Mutational analysis of a minibinder against a Planotetraspora PH domain-containing protein

The target was a PH domain-containing protein from Planotetraspora, possibly represented by a single domain. Its binding site spanned strands, loops and part of a helix, and mixed basic side chains with exposed hydrophobic ones. Every structure and effect on binding described here was computed, and none was measured.

Target sequence: MKQKLHDALITIATPLLNPGETPAATGRARVGKVSIARNAALAAASMLLSGGTVGVYAMNKAYYVLLTSERLLLLEPHWLTSRPTAKVLGDIPRPLLSIEDVKRSVMTSVTLSISGEDKGLLLKYPTFDREGAELLLKAFGVAPSLTN

Starting sequence of the 94-residue binder: SRELARRIERAYRVFKAAASEYVRRGGSGRLRPESLRELSRAVDELRRLVAGVNSEKYRAFLRYAERNFREGDFEEALFSLQEIIAYLYFDFVD

Predicted starting complex, target first:
């Protein structure tokens, strides 16, 4: 992520973090829900995405993605400036997340599965923040692309 | 410059309005003809702005947005246009 946006995101998010919780990856991506086929039987039990937090984001804008030592935070951009705000639209414990798929094209698309959920997250990183996608993938042990 | 900032902001308002209309119409609906004409003019202005910054990253993402427009993926196209404008603002205005 561009250093200016990274610094702004860390500054606005720091008061939200628990003692000892540290940032691991920052980024700016479009966020959507996706069905994880092997988890279809879990649909009736879904709680993390059914609370409406991710479902209230606008389809036409990015969110700030902050992976910490403990969780994934999705923060709403300011409606006017598109800079980070403290409005948390998603808060998912890191141990529940796994990389389901990665597609490195014009956009870098990362599919995250959520343990115990039939729906996962699709994060679409524009070319401007391919680095944000790669930091997230590195945190989950996925090797970087050799083509930049 | 203040003139560059005004050009960026005007284009941004048009893209935001188009995206809001698309969402209100259920995401699968078409934009009104008036909105499409205004959007087309804003895309032309964006093309001029991108040409002026001489960056392959910006040119490549604009081609992606335009391809999605031609192929009828308005959700992806409108998202991409707003991202180009936001990053122009971050890089050259803010």
């Amino acid at each position: 992520m561009k250093q200016k946006l990274h610094d702004a995101l860390i500054t606005i998010a720091t008061p939200l973090l628990n003692p000892g919780e540290t940032p691991a990856a920052t980024g700016r991506a479009r966020v959507g829900k996706v069905s994880i086929a092997r988890n279809a039987a879990l649909a009736a039990a879904s709680m993390l995405l059914s609370g409406g937090t991710v479902g209230v984001y606008a389809m036409n804008k990015a969110y700030y993605v902050l992976l910490t030592s403990e969780r994934l935070l999705l923060l709403e951009p300011h409606w006017l400036t598109s800079r980070p705000t403290a409005k948390v639209l998603g808060d998912i414990p890191r141990p529940l997340l796994s990389i389901e798929d990665v597609k490195r094209s014009v956009m870098t698309s990362v599919t995250l599965s959520i343990s115990g959920e039939d729906k996962g997250l699709l994060l679409k990183y524009p070319t401007f923040d391919r680095e944000g996608a790669e930091l997230l993938l590195k945190a989950f042990g996925v090797a970087p692309s050799l083509t930049n | 410059s203040r003139e560059l900032a005004r050009r960026i902001e005007r284009a941004y308002r048009v893209f935001k309005a188009a995206a809001s209309e698309y969402v209100r119409r259920g995401g699968s609906g078409r934009l009104r003809p008036e909105s499409l004409r205004e959007l087309s003019r804003a895309v032309d202005e964006l093309r001029r702005l991108v040409a002026g910054v001489n960056s392959e990253k910006y040119r490549a993402f604009l081609r992606y947005a335009e391809r999605n427009f031609r192929e009828g993926d308005f959700e992806e196209a409108l998202f991409s246009l707003q991202e180009i404008i936001a990053y122009l603002y971050f890089d050259f205005v803010d």

In the starting model, binder helix 4 supplied much of the interface. Its Glu75, Glu76 and Glu83 formed salt bridges with a cluster comprising target Arg28, Arg30 and Lys124, while its Phe79 and Phe90 rested against the target surface. Aromatic residues of helix 3 covered target Val106, Met107, Pro126 and Phe128. Helix 1 hydrogen-bonded to target Trp79 and Ser82, and the acidic C-terminal end met target Lys2, Lys4 and Arg83. Each trial mutated the binder and was compared with the baseline, the best design up to that point.

Trial 1. Bearing the Phe79→Leu mutation, the binder was predicted to bind much less strongly. The helix 4 phenylalanine had lain against target Arg30, Lys61, Ala62 and Met107, whereas the variant could not be placed reliably on the target. Hydrophobic character alone was apparently not enough to replace the ring.

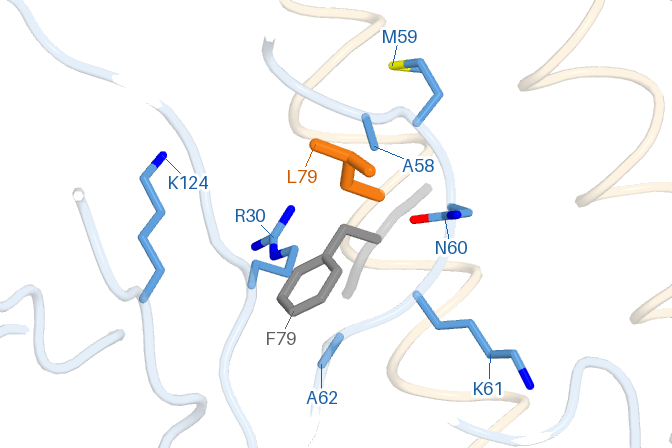
Phe79→Leu near target Arg30, Lys61 and Ala62, with the old side chain in gray, the new one in orange and target residues in blue. Dashes in these pictures mark polar contacts in a single prediction; the text goes by what most predictions agree on, which may be fewer bonds.

Trial 2. In silico, the Phe79→Asp variant's affinity declined sharply relative to the baseline. A carboxylate could in principle pair with target Arg30, but no dependable binding mode emerged. Complementary charge seemingly did not make up for the lost ring contacts.

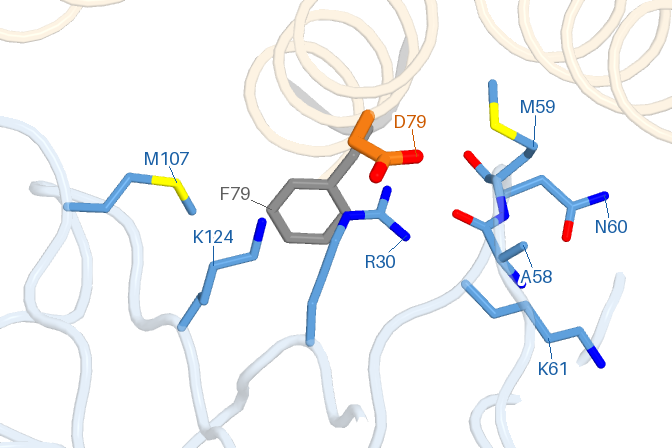
Phe79→Asp beside target Arg30, Asn60 and Met107.

Trial 3. Binding was evaluated for Glu83→Asp, which lowered predicted affinity. The helix 4 glutamate had formed a salt bridge with target Arg28, and aspartate kept the charge on a side chain one carbon shorter. That reach may have been inadequate in the starting background, although the variant's placement was too uncertain to show this.

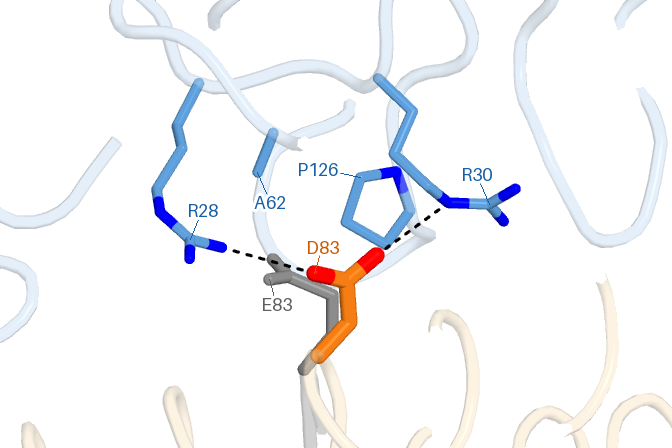
Glu83→Asp with target Arg28, Arg30 and Pro126.

Trial 4. Arg67→Met was computed to be highly unfavorable for binding. This helix 3 arginine had only grazed target Val106, yet replacing it left the complex poorly defined. So marginal a contact did not explain the loss.

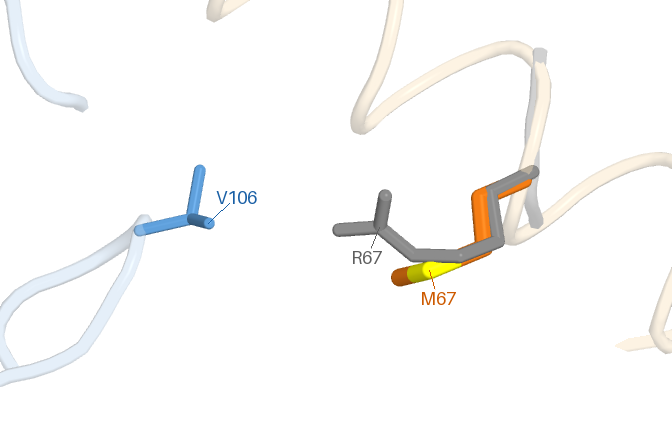
Arg67→Met near target Val106, with the variant superimposed on the baseline pose.

Trial 5. With Gln82→Thr, predicted affinity stayed close to the baseline. The helix 4 glutamine had no persistent target contact, and threonine only brushed target Asn60. Binder Tyr87 gained contact with target Lys2, while the backbone of binder Phe90 lost its hydrogen bond to that lysine. The mutation was not kept.

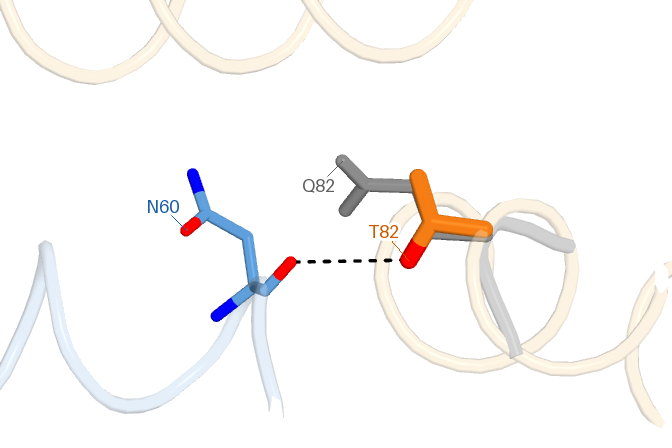
Gln82→Thr beside target Asn60.

Trial 6. Bearing the Phe61→Gln mutation, the binder was predicted to bind more strongly. The helix 3 phenylalanine had contacted target Val106, Met107, Pro126 and Phe128. Glutamine stayed against Pro126 and Phe128 and added hydrogen bonds to the backbone and side chain of target Thr127, suggesting that satisfying these polar groups outweighed some hydrophobic coverage. The backbone of binder Lys57 also bonded to Thr127, and binder Lys16 and Phe79 settled against target Trp79 and Asn60, respectively. This variant became the baseline.

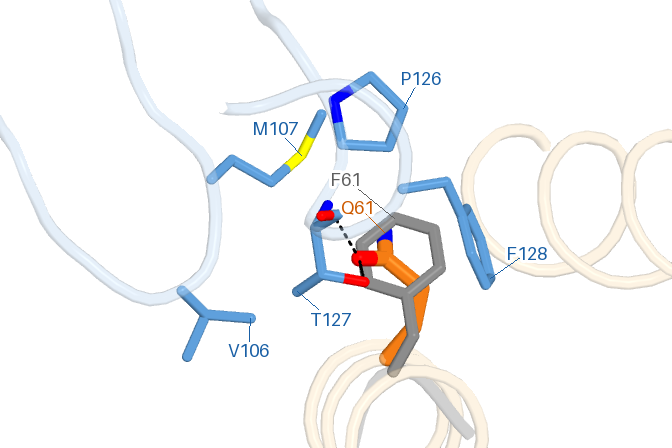
Phe61→Gln among target Val106, Met107, Pro126, Thr127 and Phe128.

Trial 7. In silico, the Tyr58→Met variant's affinity fell far below the baseline. The helix 3 tyrosine had leaned on target Phe128, and with methionine no reliable complex was obtained. A flexible chain was probably a poor substitute for contact between aromatic rings.

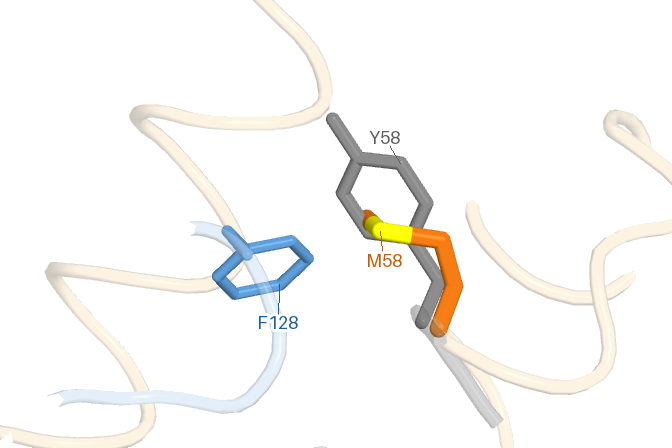
Tyr58→Met beside target Phe128, with the variant overlaid on the baseline pose.

Trial 8. Binding was evaluated for Phe90→Tyr, which greatly reduced predicted affinity. Near the end of helix 4, Phe90 had nestled against target Leu5 and Ser82, its backbone hydrogen-bonded to target Lys4. Tyrosine kept only the Leu5 contact, the binder shifted, and binder Phe79 parted from target Asn60. The site may have lacked room for the added hydroxyl.

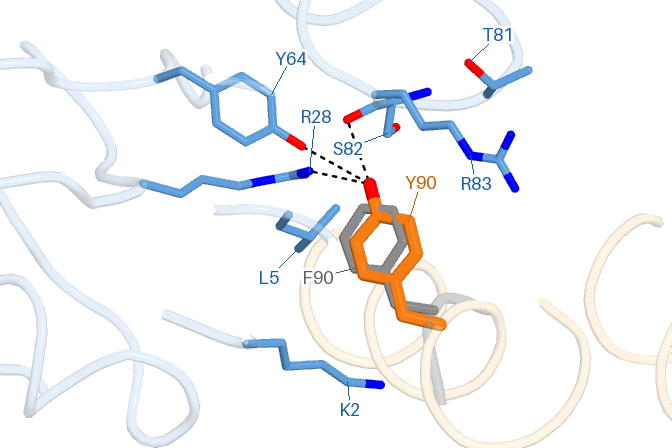
Phe90→Tyr with target Lys2, Leu5, Arg28 and Ser82.

Trial 9. Asp94→Tyr was predicted to be strongly unfavorable for binding. The C-terminal aspartate had made a salt bridge with target Arg83 and, through its backbone, a hydrogen bond to target Lys4. The variant had no well-defined position on the target, plausibly because a bulky neutral ring could not secure the tail to this basic patch.

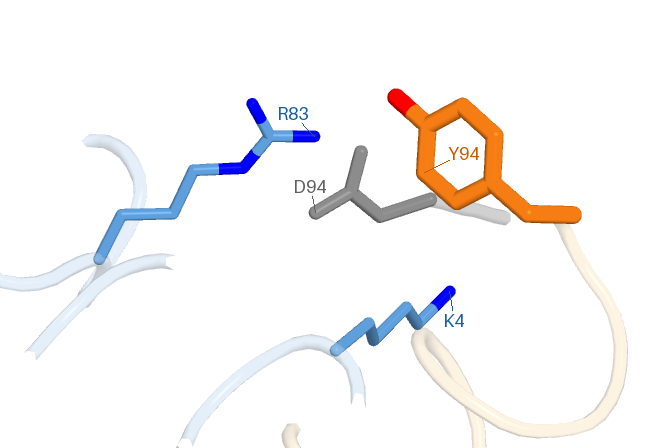
Asp94→Tyr near target Lys4 and Arg83, with the variant superimposed on the baseline pose.

Trial 10. For Glu75→Lys + Glu83→Ala, modelled affinity diminished versus the baseline. On helix 4, Glu75 had only skimmed target Met59 and Asn60, whereas lysine brought a positive charge against target Arg30. Ala83 still touched target Pro126 but forfeited the salt bridge to target Arg28. Binder Tyr87 gained contact with target Leu5 and a hydrogen bond to target Asp129. Repulsion, the lost bridge or both could have caused the decline.

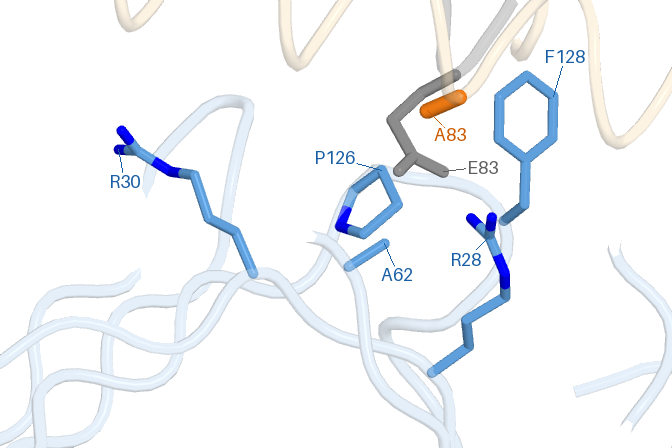
Glu83→Ala with target Arg28, Arg30 and Pro126.

Trial 11. Bearing Phe79→Asn + Glu83→Asp, the binder was predicted to bind more strongly. Phe79 had rested on target Arg30, Met59 and Asn60. Asparagine remained against Arg30 and Asn60, hydrogen-bonded to the Met59 backbone, and used its own backbone to bond to Arg30. Asp83 moved the salt bridge from target Arg28 to Arg30 and kept contact with target Pro126, while binder Lys16 no longer lay against target Trp79. Since Glu83→Asp alone had been unfavorable in trial 3, its effect probably depended on context, such as a smaller polar neighbor one helical turn away or the earlier addition of Gln61. Both mutations were carried forward.

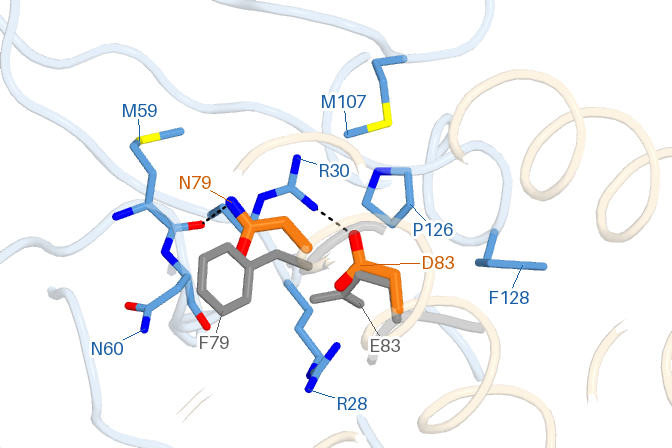
Phe79→Asn + Glu83→Asp facing target Arg28, Arg30, Met59, Asn60 and Pro126.

Trial 12. In silico, the affinity of the Glu75→Arg + Glu76→Gln variant dropped steeply from the baseline. Binder position 75 remained at the fringe of target Asn60, while the salt bridge from its helix 4 neighbor Glu76 to target Lys124 gave way to a faint contact. Binder Asn79 gained a hydrogen bond to target Arg30 but left Asn60. Binder Phe90 lost contact with target Arg28, and binder Asp94 its backbone bond to target Lys4. Removing negative charge opposite a basic surface was a likely cause, though the mutations were not separated.

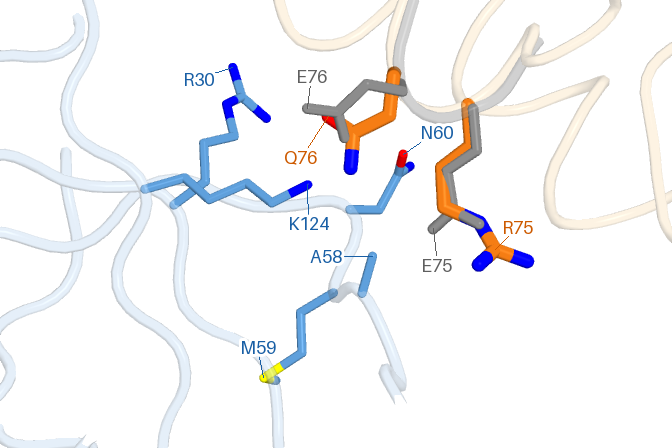
Glu75→Arg + Glu76→Gln near target Arg30, Asn60 and Lys124.

Trial 13. Gln61→His was computed to be very unfavorable for binding. Histidine preserved contact with target Pro126 and Phe128 but not the hydrogen bonds to target Thr127. Binder Lys57 also lost its backbone bond to Thr127, and binder Ile84 its contact with Phe128. Like the original phenylalanine, the ring apparently could not reproduce the bonding of the glutamine amide.

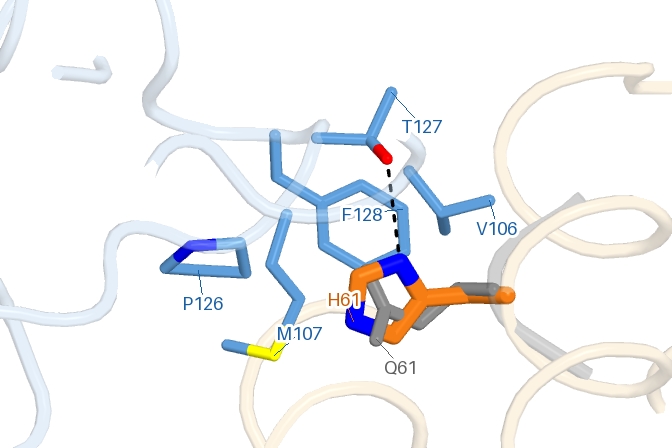
Gln61→His beside target Pro126, Thr127 and Phe128.

Trial 14. Binding was evaluated for Phe90→Ile, which raised predicted affinity. Isoleucine kept the contacts with target Leu5 and Ser82 and gave up target Arg28, and its backbone hydrogen bond moved from target Lys2 to Lys4. Binder Tyr12, Tyr87 and Tyr89 came to rest on target Leu80, Leu5 and Thr81, respectively, although binder Asn79 lost its contacts with target Met59 and Asn60. A smaller hydrophobic residue may have let this end sit closer, consistent with the decline seen for the larger tyrosine. The mutation joined the baseline.

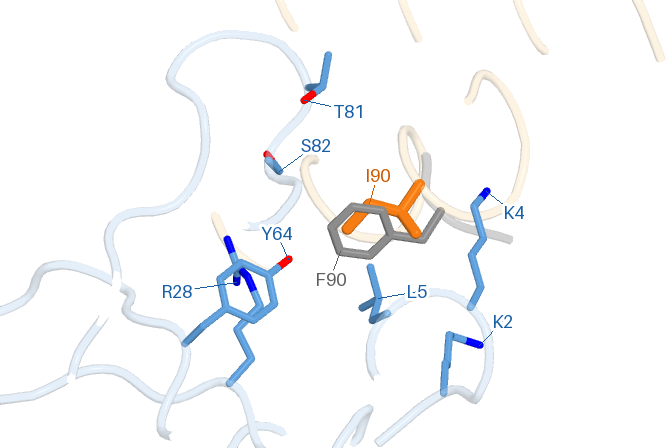
Phe90→Ile among target Lys2, Lys4, Leu5, Thr81 and Ser82.

Trial 15. Phe15→Trp + Val43→Ala was predicted to be roughly neutral for binding. These positions, in helices 1 and 2, made no lasting target contact before or after mutation. Binder Tyr12 lost its interactions with target Leu80 and Ser82, hinting that they were dispensable. The pair was not adopted.

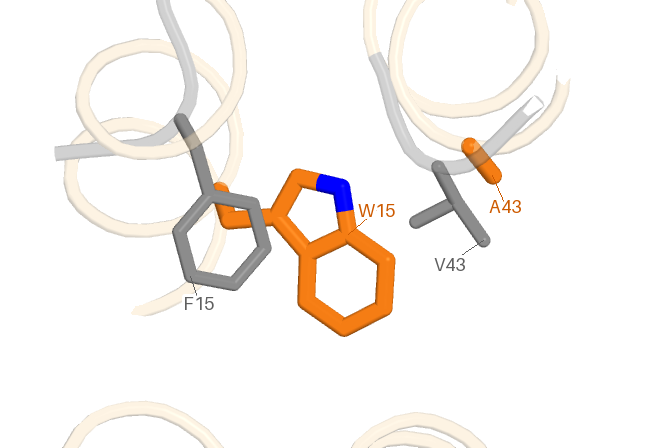
Phe15→Trp + Val43→Ala, with the old binder overlaid on the new pose and no target residue near enough to draw.

Trial 16. With Gly72→Arg, computed affinity was essentially retained from the baseline. Neither residue engaged the target from this binder loop, so the added charge was presumably too remote to matter. Glycine was kept.

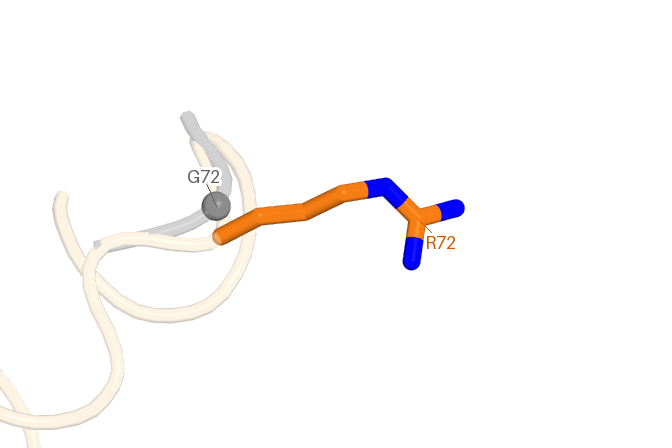
Gly72→Arg, with no target residue close enough to show.

Trial 17. Bearing Lys57→Asp + Glu75→Lys, the binder was predicted to bind with about unchanged strength. On helix 3, Asp57 preserved the backbone bond to target Thr127 and the contacts with Thr127 and Phe128, and added a salt bridge to target Arg130. Lys75 lost the hydrogen bond that glutamate had made to target Asn60 in this baseline, and binder Tyr12 again disengaged from target Leu80 and Ser82. The gains and losses may have cancelled, or each may have been small. Neither mutation was kept.

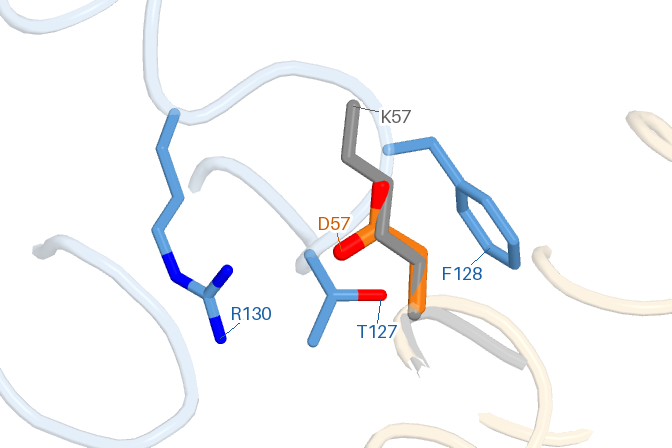
Lys57→Asp with target Thr127, Phe128 and Arg130.

The best design overall was that of trial 14, carrying Phe61→Gln + Phe79→Asn + Glu83→Asp + Phe90→Ile. It was predicted to bind far better than the starting design, and its interface was modelled with confidence.

Final sequence: SRELARRIERAYRVFKAAASEYVRRGGSGRLRPESLRELSRAVDELRRLVAGVNSEKYRAQLRYAERNFREGDFEEALNSLQDIIAYLYIDFVD

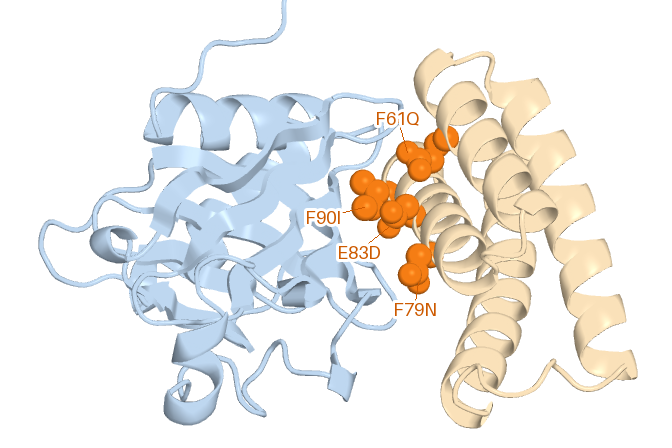
The final complex, with the target in pale blue, the binder in pale orange and side chains that differ from the start as orange spheres.

Taken together, the predictions favored acidic residues opposite the target's basic ones: binder Glu76 at target Lys124, Asp83 at Arg28 and Arg30, Asp91 at Lys2, and Asp94 at Arg83. The short binder Asp83 was favored only in designs that also held Asn79 and Gln61. At the target loop from Pro126 to Phe128, the models preferred an aromatic ring at binder position 58 and a hydrogen-bonding glutamine at 61. Against target Leu5, they preferred a compact hydrophobic side chain at binder position 90. They also favored keeping binder Arg67, for reasons its contacts did not reveal. The binder changes they disfavored were leucine or aspartate at 79, methionine at 58, histidine at 61, tyrosine at 90 or 94, and a positive charge at 75 combined with loss of the acid at 76 or 83.